The binder covers a surface of a calcineurin-like phosphoesterase domain-containing protein from Emiliania huxleyi, formed by an exposed β-strand and the helix beside it. All structures here are models, and every effect on binding is a prediction drawn from them.

Target sequence: MLALSALLPAYPHPSSVCAVGDLHGDLQHALAALALCGAVDPETGSWVGGAMTVVQTGDVLDRGNNSLGVLRALWRLQAEAEAAGGELVLLLGNHELMNMQGKVHYVHKAELAAEGGAGAWKRRMQPTVGDLGAALLRHDAAAVRGGGACRTLFVHAGVRLSVAERFGSVERLNEAVRAQIAARGDGDLP

Starting binder sequence: MYVIVIEPDGTARLYDKDDGDKLLKESKDAKEVLRWAFREIPDANPVFVSFPGGTQAIIFRPES

Computed backbone of the complex, before any changes:
């Protein structure tokens, strides 16, 4: 099977794309949405999506009481998807950006307290020196996925035409956004 | 536009938002509703899903 698998890129077969929107620390419904897509086993929480693509469009953090639980589940699932030949694309939303900028007013108070308070949380969320911020910085601002007529640009907020024209590709946009976040600027995001 | 609304008790309801919010299918099993939509409605692509608490999904029809 090894050599035949390497030749399959031209084989026409069903492919699945699913997008999951705002999660805001709601692990139960995050897993339910992923399970409905066919990506996750609802009983084990493990990736069962095989080669499918899932795009999570950001706003994982804040409001709900288990932002870190959702985030860690998504990182684990991203690794499991890759190992299975699939993909879980994780995008940045405005609530990730706010946290990396030290704006933590929307973090659930009980979760903030459990993590050692606002100062400890802010330190972990710093974009290059915080362990959580550095991990979040690996997320993209935008992605293009799907085939044929279903090829789709995914962003948390719409990409402004003038911004898209300046960058010319999703890869350049993502590099620019990542650099801007690392510099801690208040730059205008698309 | 086709939307599945999932209630807190797990009941899933498929609506045609472009046809007076006509209810097309209902089941306690959201997977059953989703499979029904892709099987019975050739132009359902994507199907939107609304979960309790504001979580949403957009599910594209599998190819072929």

In the starting design, which is the first working design, binder strand 5 pairs with the target strand through backbone hydrogen bonds from Q56, I58 and F60 to target G21, A19 and V17, respectively. Side chains from binder helix 1, strands 4 and 5 and the loop between those strands rest against the target helix at H29, A32, A33, L36 and C37.

## Variant 1: T55I and I59F

With T55I and I59F, both in strand 5, predicted affinity decreases sharply. In the working design, T55 lies against target H29, and I59 against target L36 and C37. The variant has no reliable pose. Larger side chains may crowd the target helix, but the two effects cannot be separated.

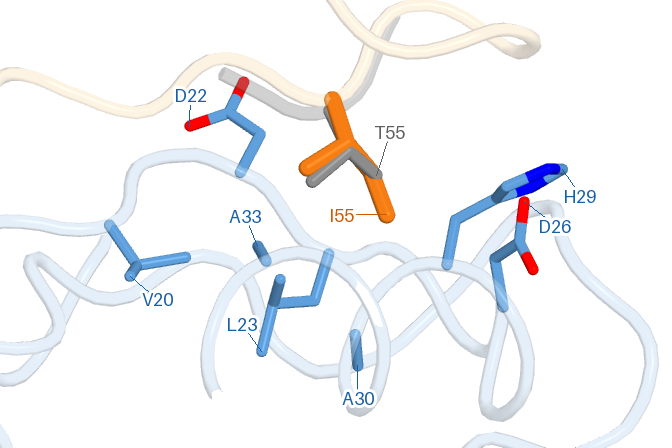
T55I near target D22, D26 and H29, with the old side chain gray, the new one orange and target residues blue. Each close-up shows one of several predicted models, with close polar atoms joined by dashes; the text counts only contacts that most of the models share.

## Variant 2: F51L, I58V and F60E

Combining F51L in strand 4 with I58V and F60E in strand 5 gives a much poorer predicted binder. F51 originally spans target H29, A32, A33 and L36, I58 pairs with target A19, and F60 covers target V17 and F154. No dependable complex is modeled afterward. Removing two aromatic rings and bringing a charge to a nonpolar patch could each contribute.

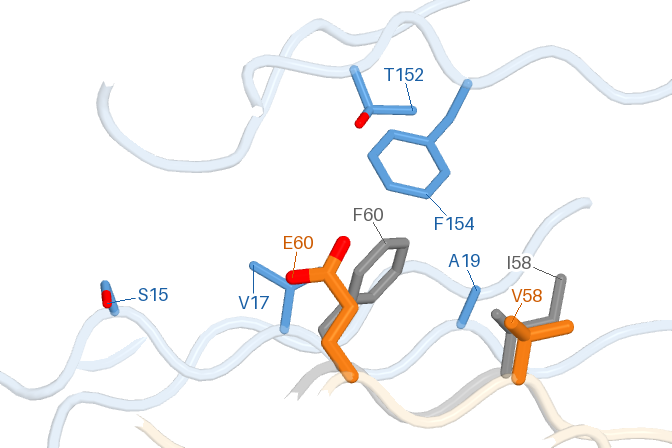
F60E and I58V beside target V17, A19, T152 and F154.

## Variant 3: F51Y, I58W and I59V

This variant carries F51Y, I58W and I59V and scores about level with the working design, which is retained. Y51 keeps the contacts with target H29, A32 and A33 and hydrogen-bonds to the A32 backbone, but no longer covers L36. W58 preserves the strand pairing and lies over target A19 and G21, whose small size presumably leaves room for it. The shorter V59 gives up packing on target L36 and only grazes C37. Gains and losses may cancel.

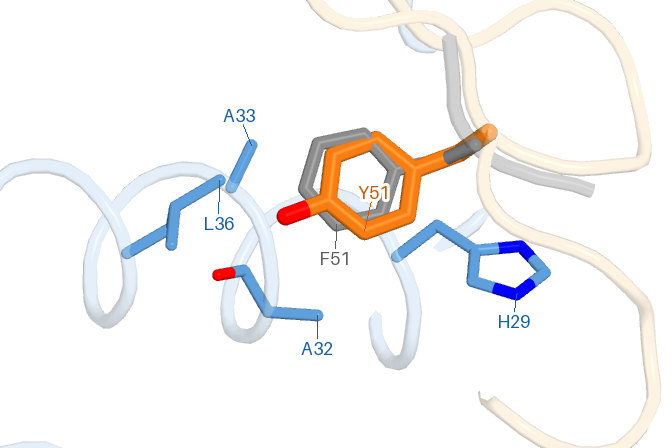
F51Y beside target H29, A32, A33 and L36.

## Variant 4: F48Q and E63P

Predicted affinity increases with F48Q in strand 4 and E63P in the C-terminal tail, and both enter the working design. Position 48 has no persistent target contact before or after. E63 only brushes target H13, P14 and S15, whereas P63 settles against target S16. Binder T55 also gains a hydrogen bond to the backbone of target D22. Proline may steady the tail, although neither replacement is tested alone.

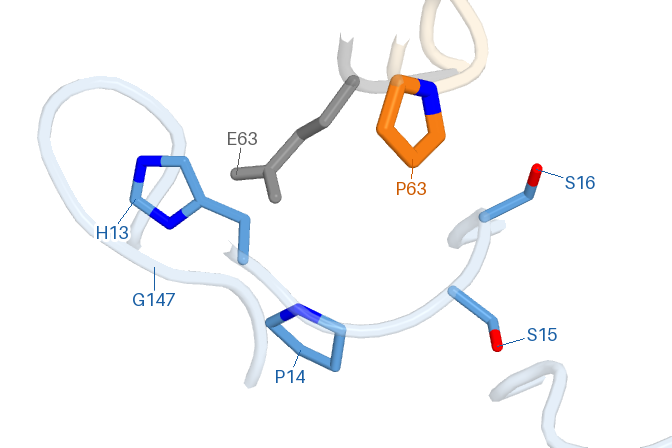
E63P near target H13, P14, S15 and S16.

## Variant 5: A57K

The single replacement A57K, in strand 5, ranks far worse than the working design. A57 sits close to target A19, V20 and A33, touching them only lightly, and with lysine no credible pose emerges. A long, charged side chain probably cannot fit this nonpolar space between the target strand and helix.

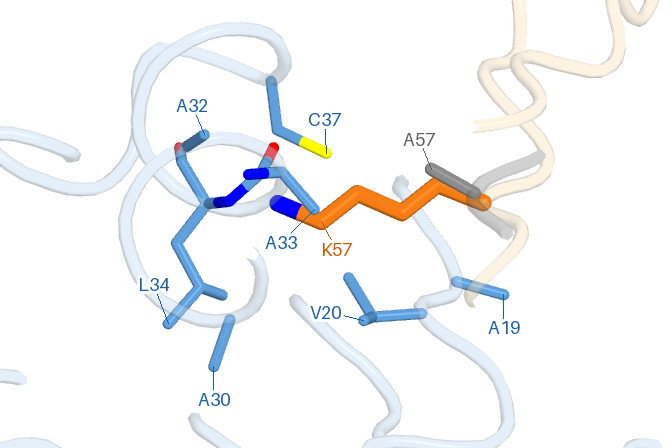
A57K, laid onto the earlier design's pose, among target A19, V20, A33 and C37.

## Variant 6: P52T and P63Y

Replacing two loop prolines, through P52T and P63Y, causes a large decrease in predicted affinity. T52 keeps the backbone hydrogen bond to target H29 but loses the packing that proline provides there. Y63 lies against target S15 instead of S16. The binder shifts, separating F51 from target L36 and breaking the bond from T55 to target D22. Either proline may help hold the original arrangement.

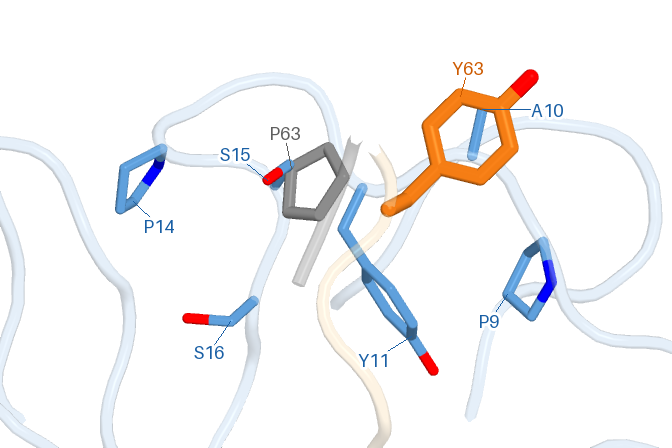
P63Y near target P14, S15 and S16.

## Variant 7: Q56N, I58T and F60L

With Q56N, I58T and F60L along strand 5, the variant scores far below the working design. All three backbone pairings persist, and N56 adds contact with target G21. However, L60 reaches only target V17, leaving F154 uncovered, and binder A30 loses contact with target L36. Strand pairing alone thus appears insufficient, although no single replacement can be held responsible.

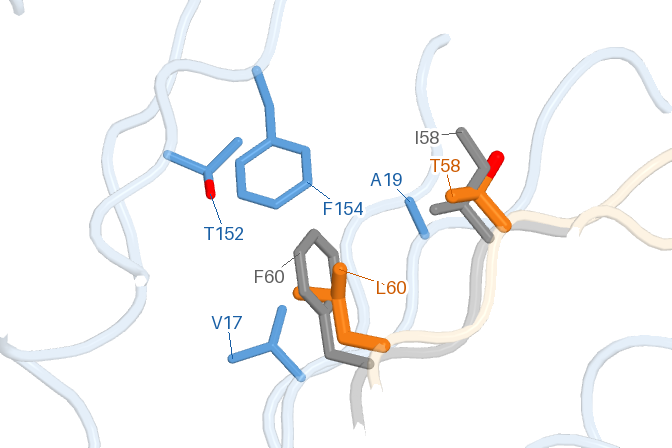
F60L and I58T beside target V17, A19 and F154.

## Variant 8: P52D

On its own, P52D in the loop after strand 4 yields a far poorer predicted binder. Like threonine in variant 6, aspartate retains the backbone hydrogen bond to target H29 without packing against it, and binder F51 again loses target L36. The shared pattern suggests that the proline ring both supplies a contact and shapes the loop that positions its aromatic neighbor.

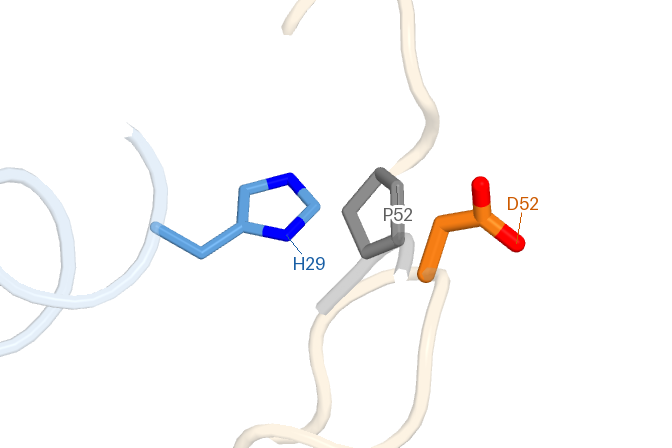
P52D beside target H29.

## Variant 9: V49A, F51W and Q56T

The combination of V49A and F51W in strand 4 with Q56T in strand 5 ranks better and becomes the working design. W51 covers the same target residues as phenylalanine, H29, A32, A33 and L36, while the smaller A49 retains only a slight touch on L36. T56 keeps the backbone bond to target G21. Binder I59 trades target C37 for C18, and binder A30 leaves target L36. The broader indole may suit the alanine-rich helix face, and threonine generally favors strands, but the gain belongs to the set.

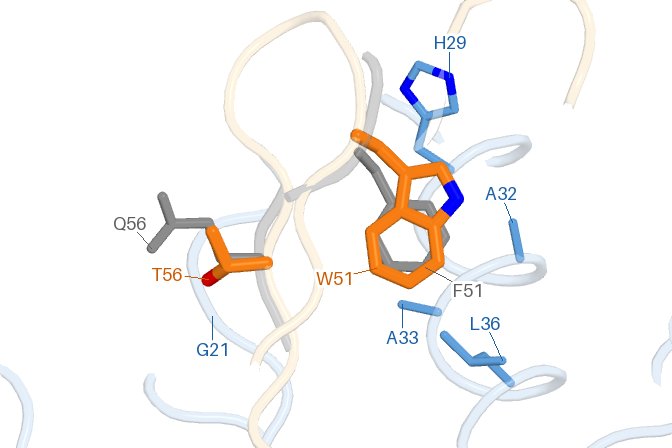
F51W and Q56T with target G21, H29, A32, A33 and L36.

## Variant 10: L34F and P63E

Predicted affinity decreases steeply with L34F in helix 1 and P63E in the tail. In the working design, binder L34 contacts target L36, and P63 now rests on target P14 and S15. The variant cannot be placed with confidence. Because the starting design adopts a pose with E63, crowding by F34 is a plausible cause, though the surrounding sequence has since changed.

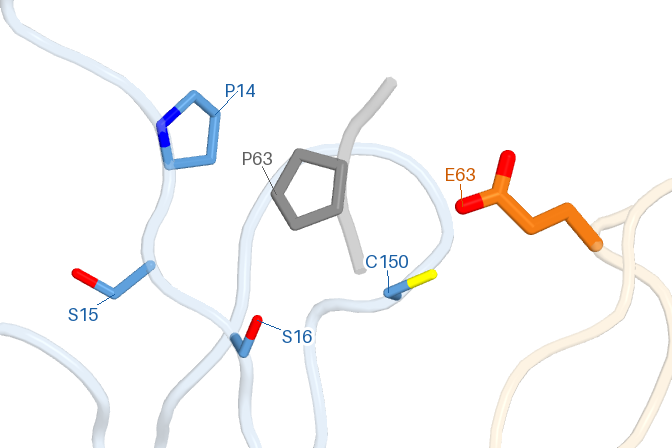
P63E, laid onto the earlier design's pose, near target P14, S15 and S16.

## Variant 11: F60V

F60V, in strand 5, scores below the working design. Valine maintains the backbone bond and side-chain contact with target V17 but loses F154, as leucine does in variant 7. Binder I59 also loses target C18. This isolated replacement suggests that position 60 benefits from a ring that reaches the target phenylalanine.

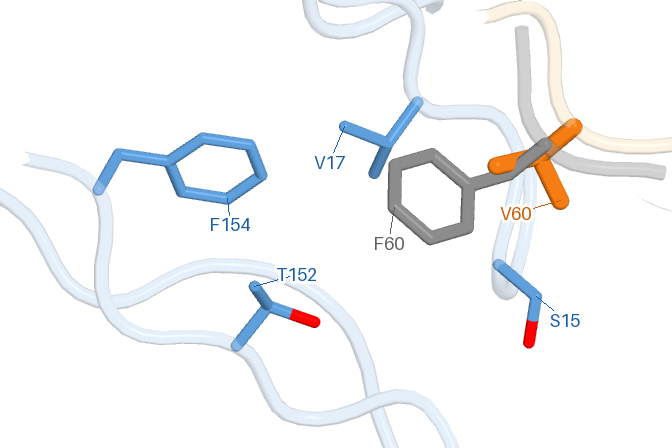
F60V beside target V17, T152 and F154.

## Variant 12: A57D and P62Y

Together, A57D in strand 5 and P62Y in the tail rank much worse. A57 lightly touches target C18, A19, V20, A33 and C37, whereas D57 forms a backbone bond with target G21 in a shifted pose. Y62, like the proline before it, only skims the target around S16. Binder T56 gains contacts at target G21 and D22, but P52 and T55 both lose target H29. As with lysine, a charge at position 57 may be hard to bury, although P62Y could contribute.

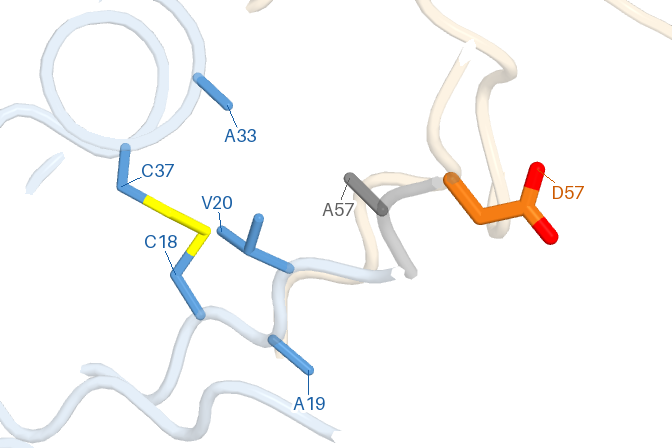
A57D among target C18, A19, V20, A33 and C37.

## Variant 13: F60Y

F60Y leaves predicted affinity essentially unchanged, and the working design keeps phenylalanine. Tyrosine reproduces the backbone bond to target V17 and the packing on V17 and F154. The aromatic ring seems to be the useful feature, with no evident benefit from the hydroxyl.

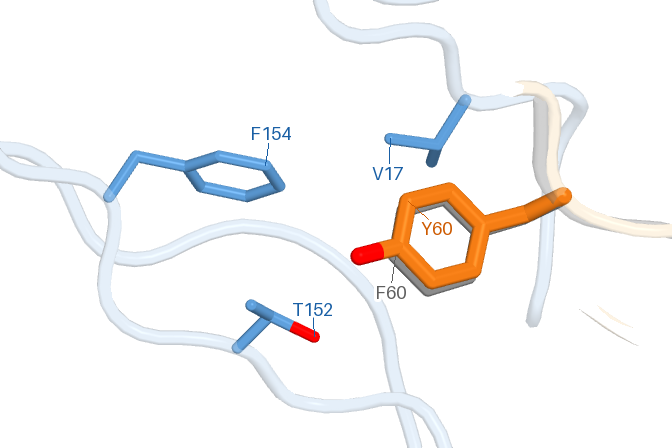
F60Y beside target V17, T152 and F154.

## Variant 14: P46T

P46T, in strand 4, produces a better predicted binder and is carried forward. Neither proline nor threonine makes lasting contact with the target. Elsewhere, binder F60 gains target T152 while I59 loses target C18. These contacts do not clearly explain the result. Threonine may regularize the binder's sheet by restoring a backbone NH.

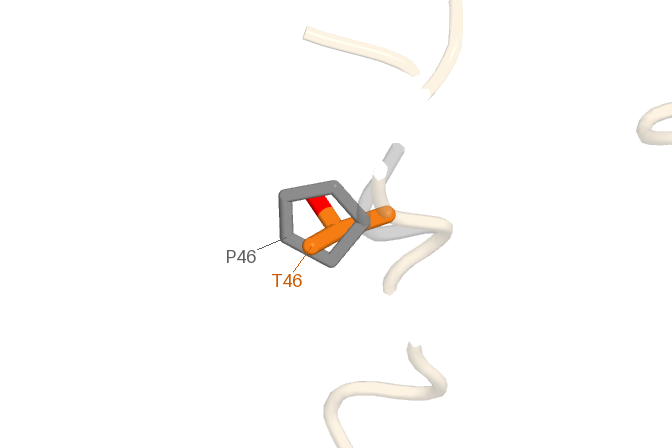
P46T, with no target residue close enough to be drawn.

## Variant 15: L34F, T56K and P63I

With L34F in helix 1, T56K in strand 5 and P63I in the tail, the variant scores far below the working design. The original residues contact target L36, G21 and the P14–S15 loop, respectively, and no trustworthy pose remains after replacement. Both this variant and variant 10 introduce F34 and remove P63, so the cause is unresolved.

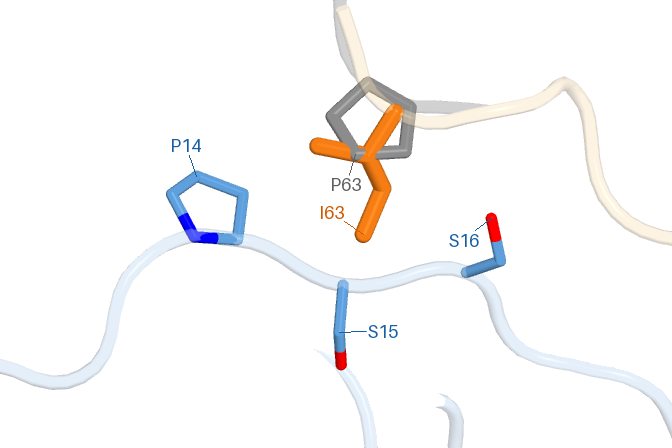
P63I, laid onto the earlier design's pose, near target P14, S15 and S16.

## The final design and the target's preferences

The best design is variant 14, which carries P46T, F48Q, V49A, F51W, Q56T and E63P. It ranks far better than the starting design, and its interface is modeled with confidence.

Final binder sequence: MYVIVIEPDGTARLYDKDDGDKLLKESKDAKEVLRWAFREIPDANTVQASWPGGTTAIIFRPPS

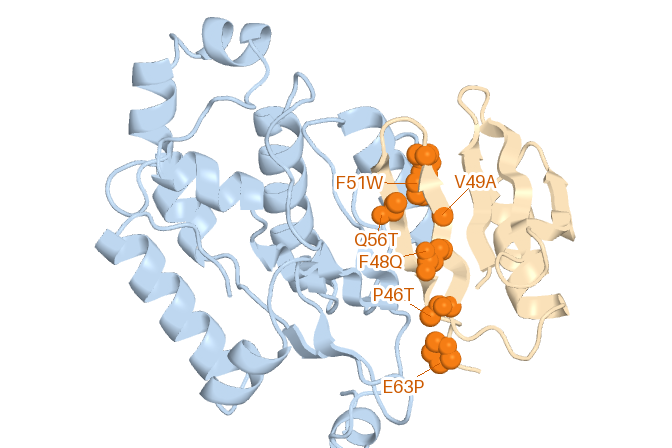
The whole final complex, with the target pale blue, the binder pale orange and side chains that differ from the start shown as orange spheres.

The predictions favor a binder strand whose positions 56, 58 and 60 pair with target G21, A19 and V17. Position 60 is best filled by phenylalanine or tyrosine, reaching target F154, while position 58 appears to have room for a large nonpolar side chain. Against the target helix, the models favor an aromatic residue at 51 (tryptophan in the best design) and proline at 52 beside target H29. Binder T55 also meets H29, and binder L34 and I59 flank target L36. The best design further has alanine at 57, proline at 63 against target P14 and S15, and threonine at 46, away from the interface.

The predictions argue against a long or charged residue at 57, loss of proline at 52, and loss of the aromatic ring at 60. Added bulk at 34, 55 or 59 also warrants caution, though that evidence comes only from combined replacements.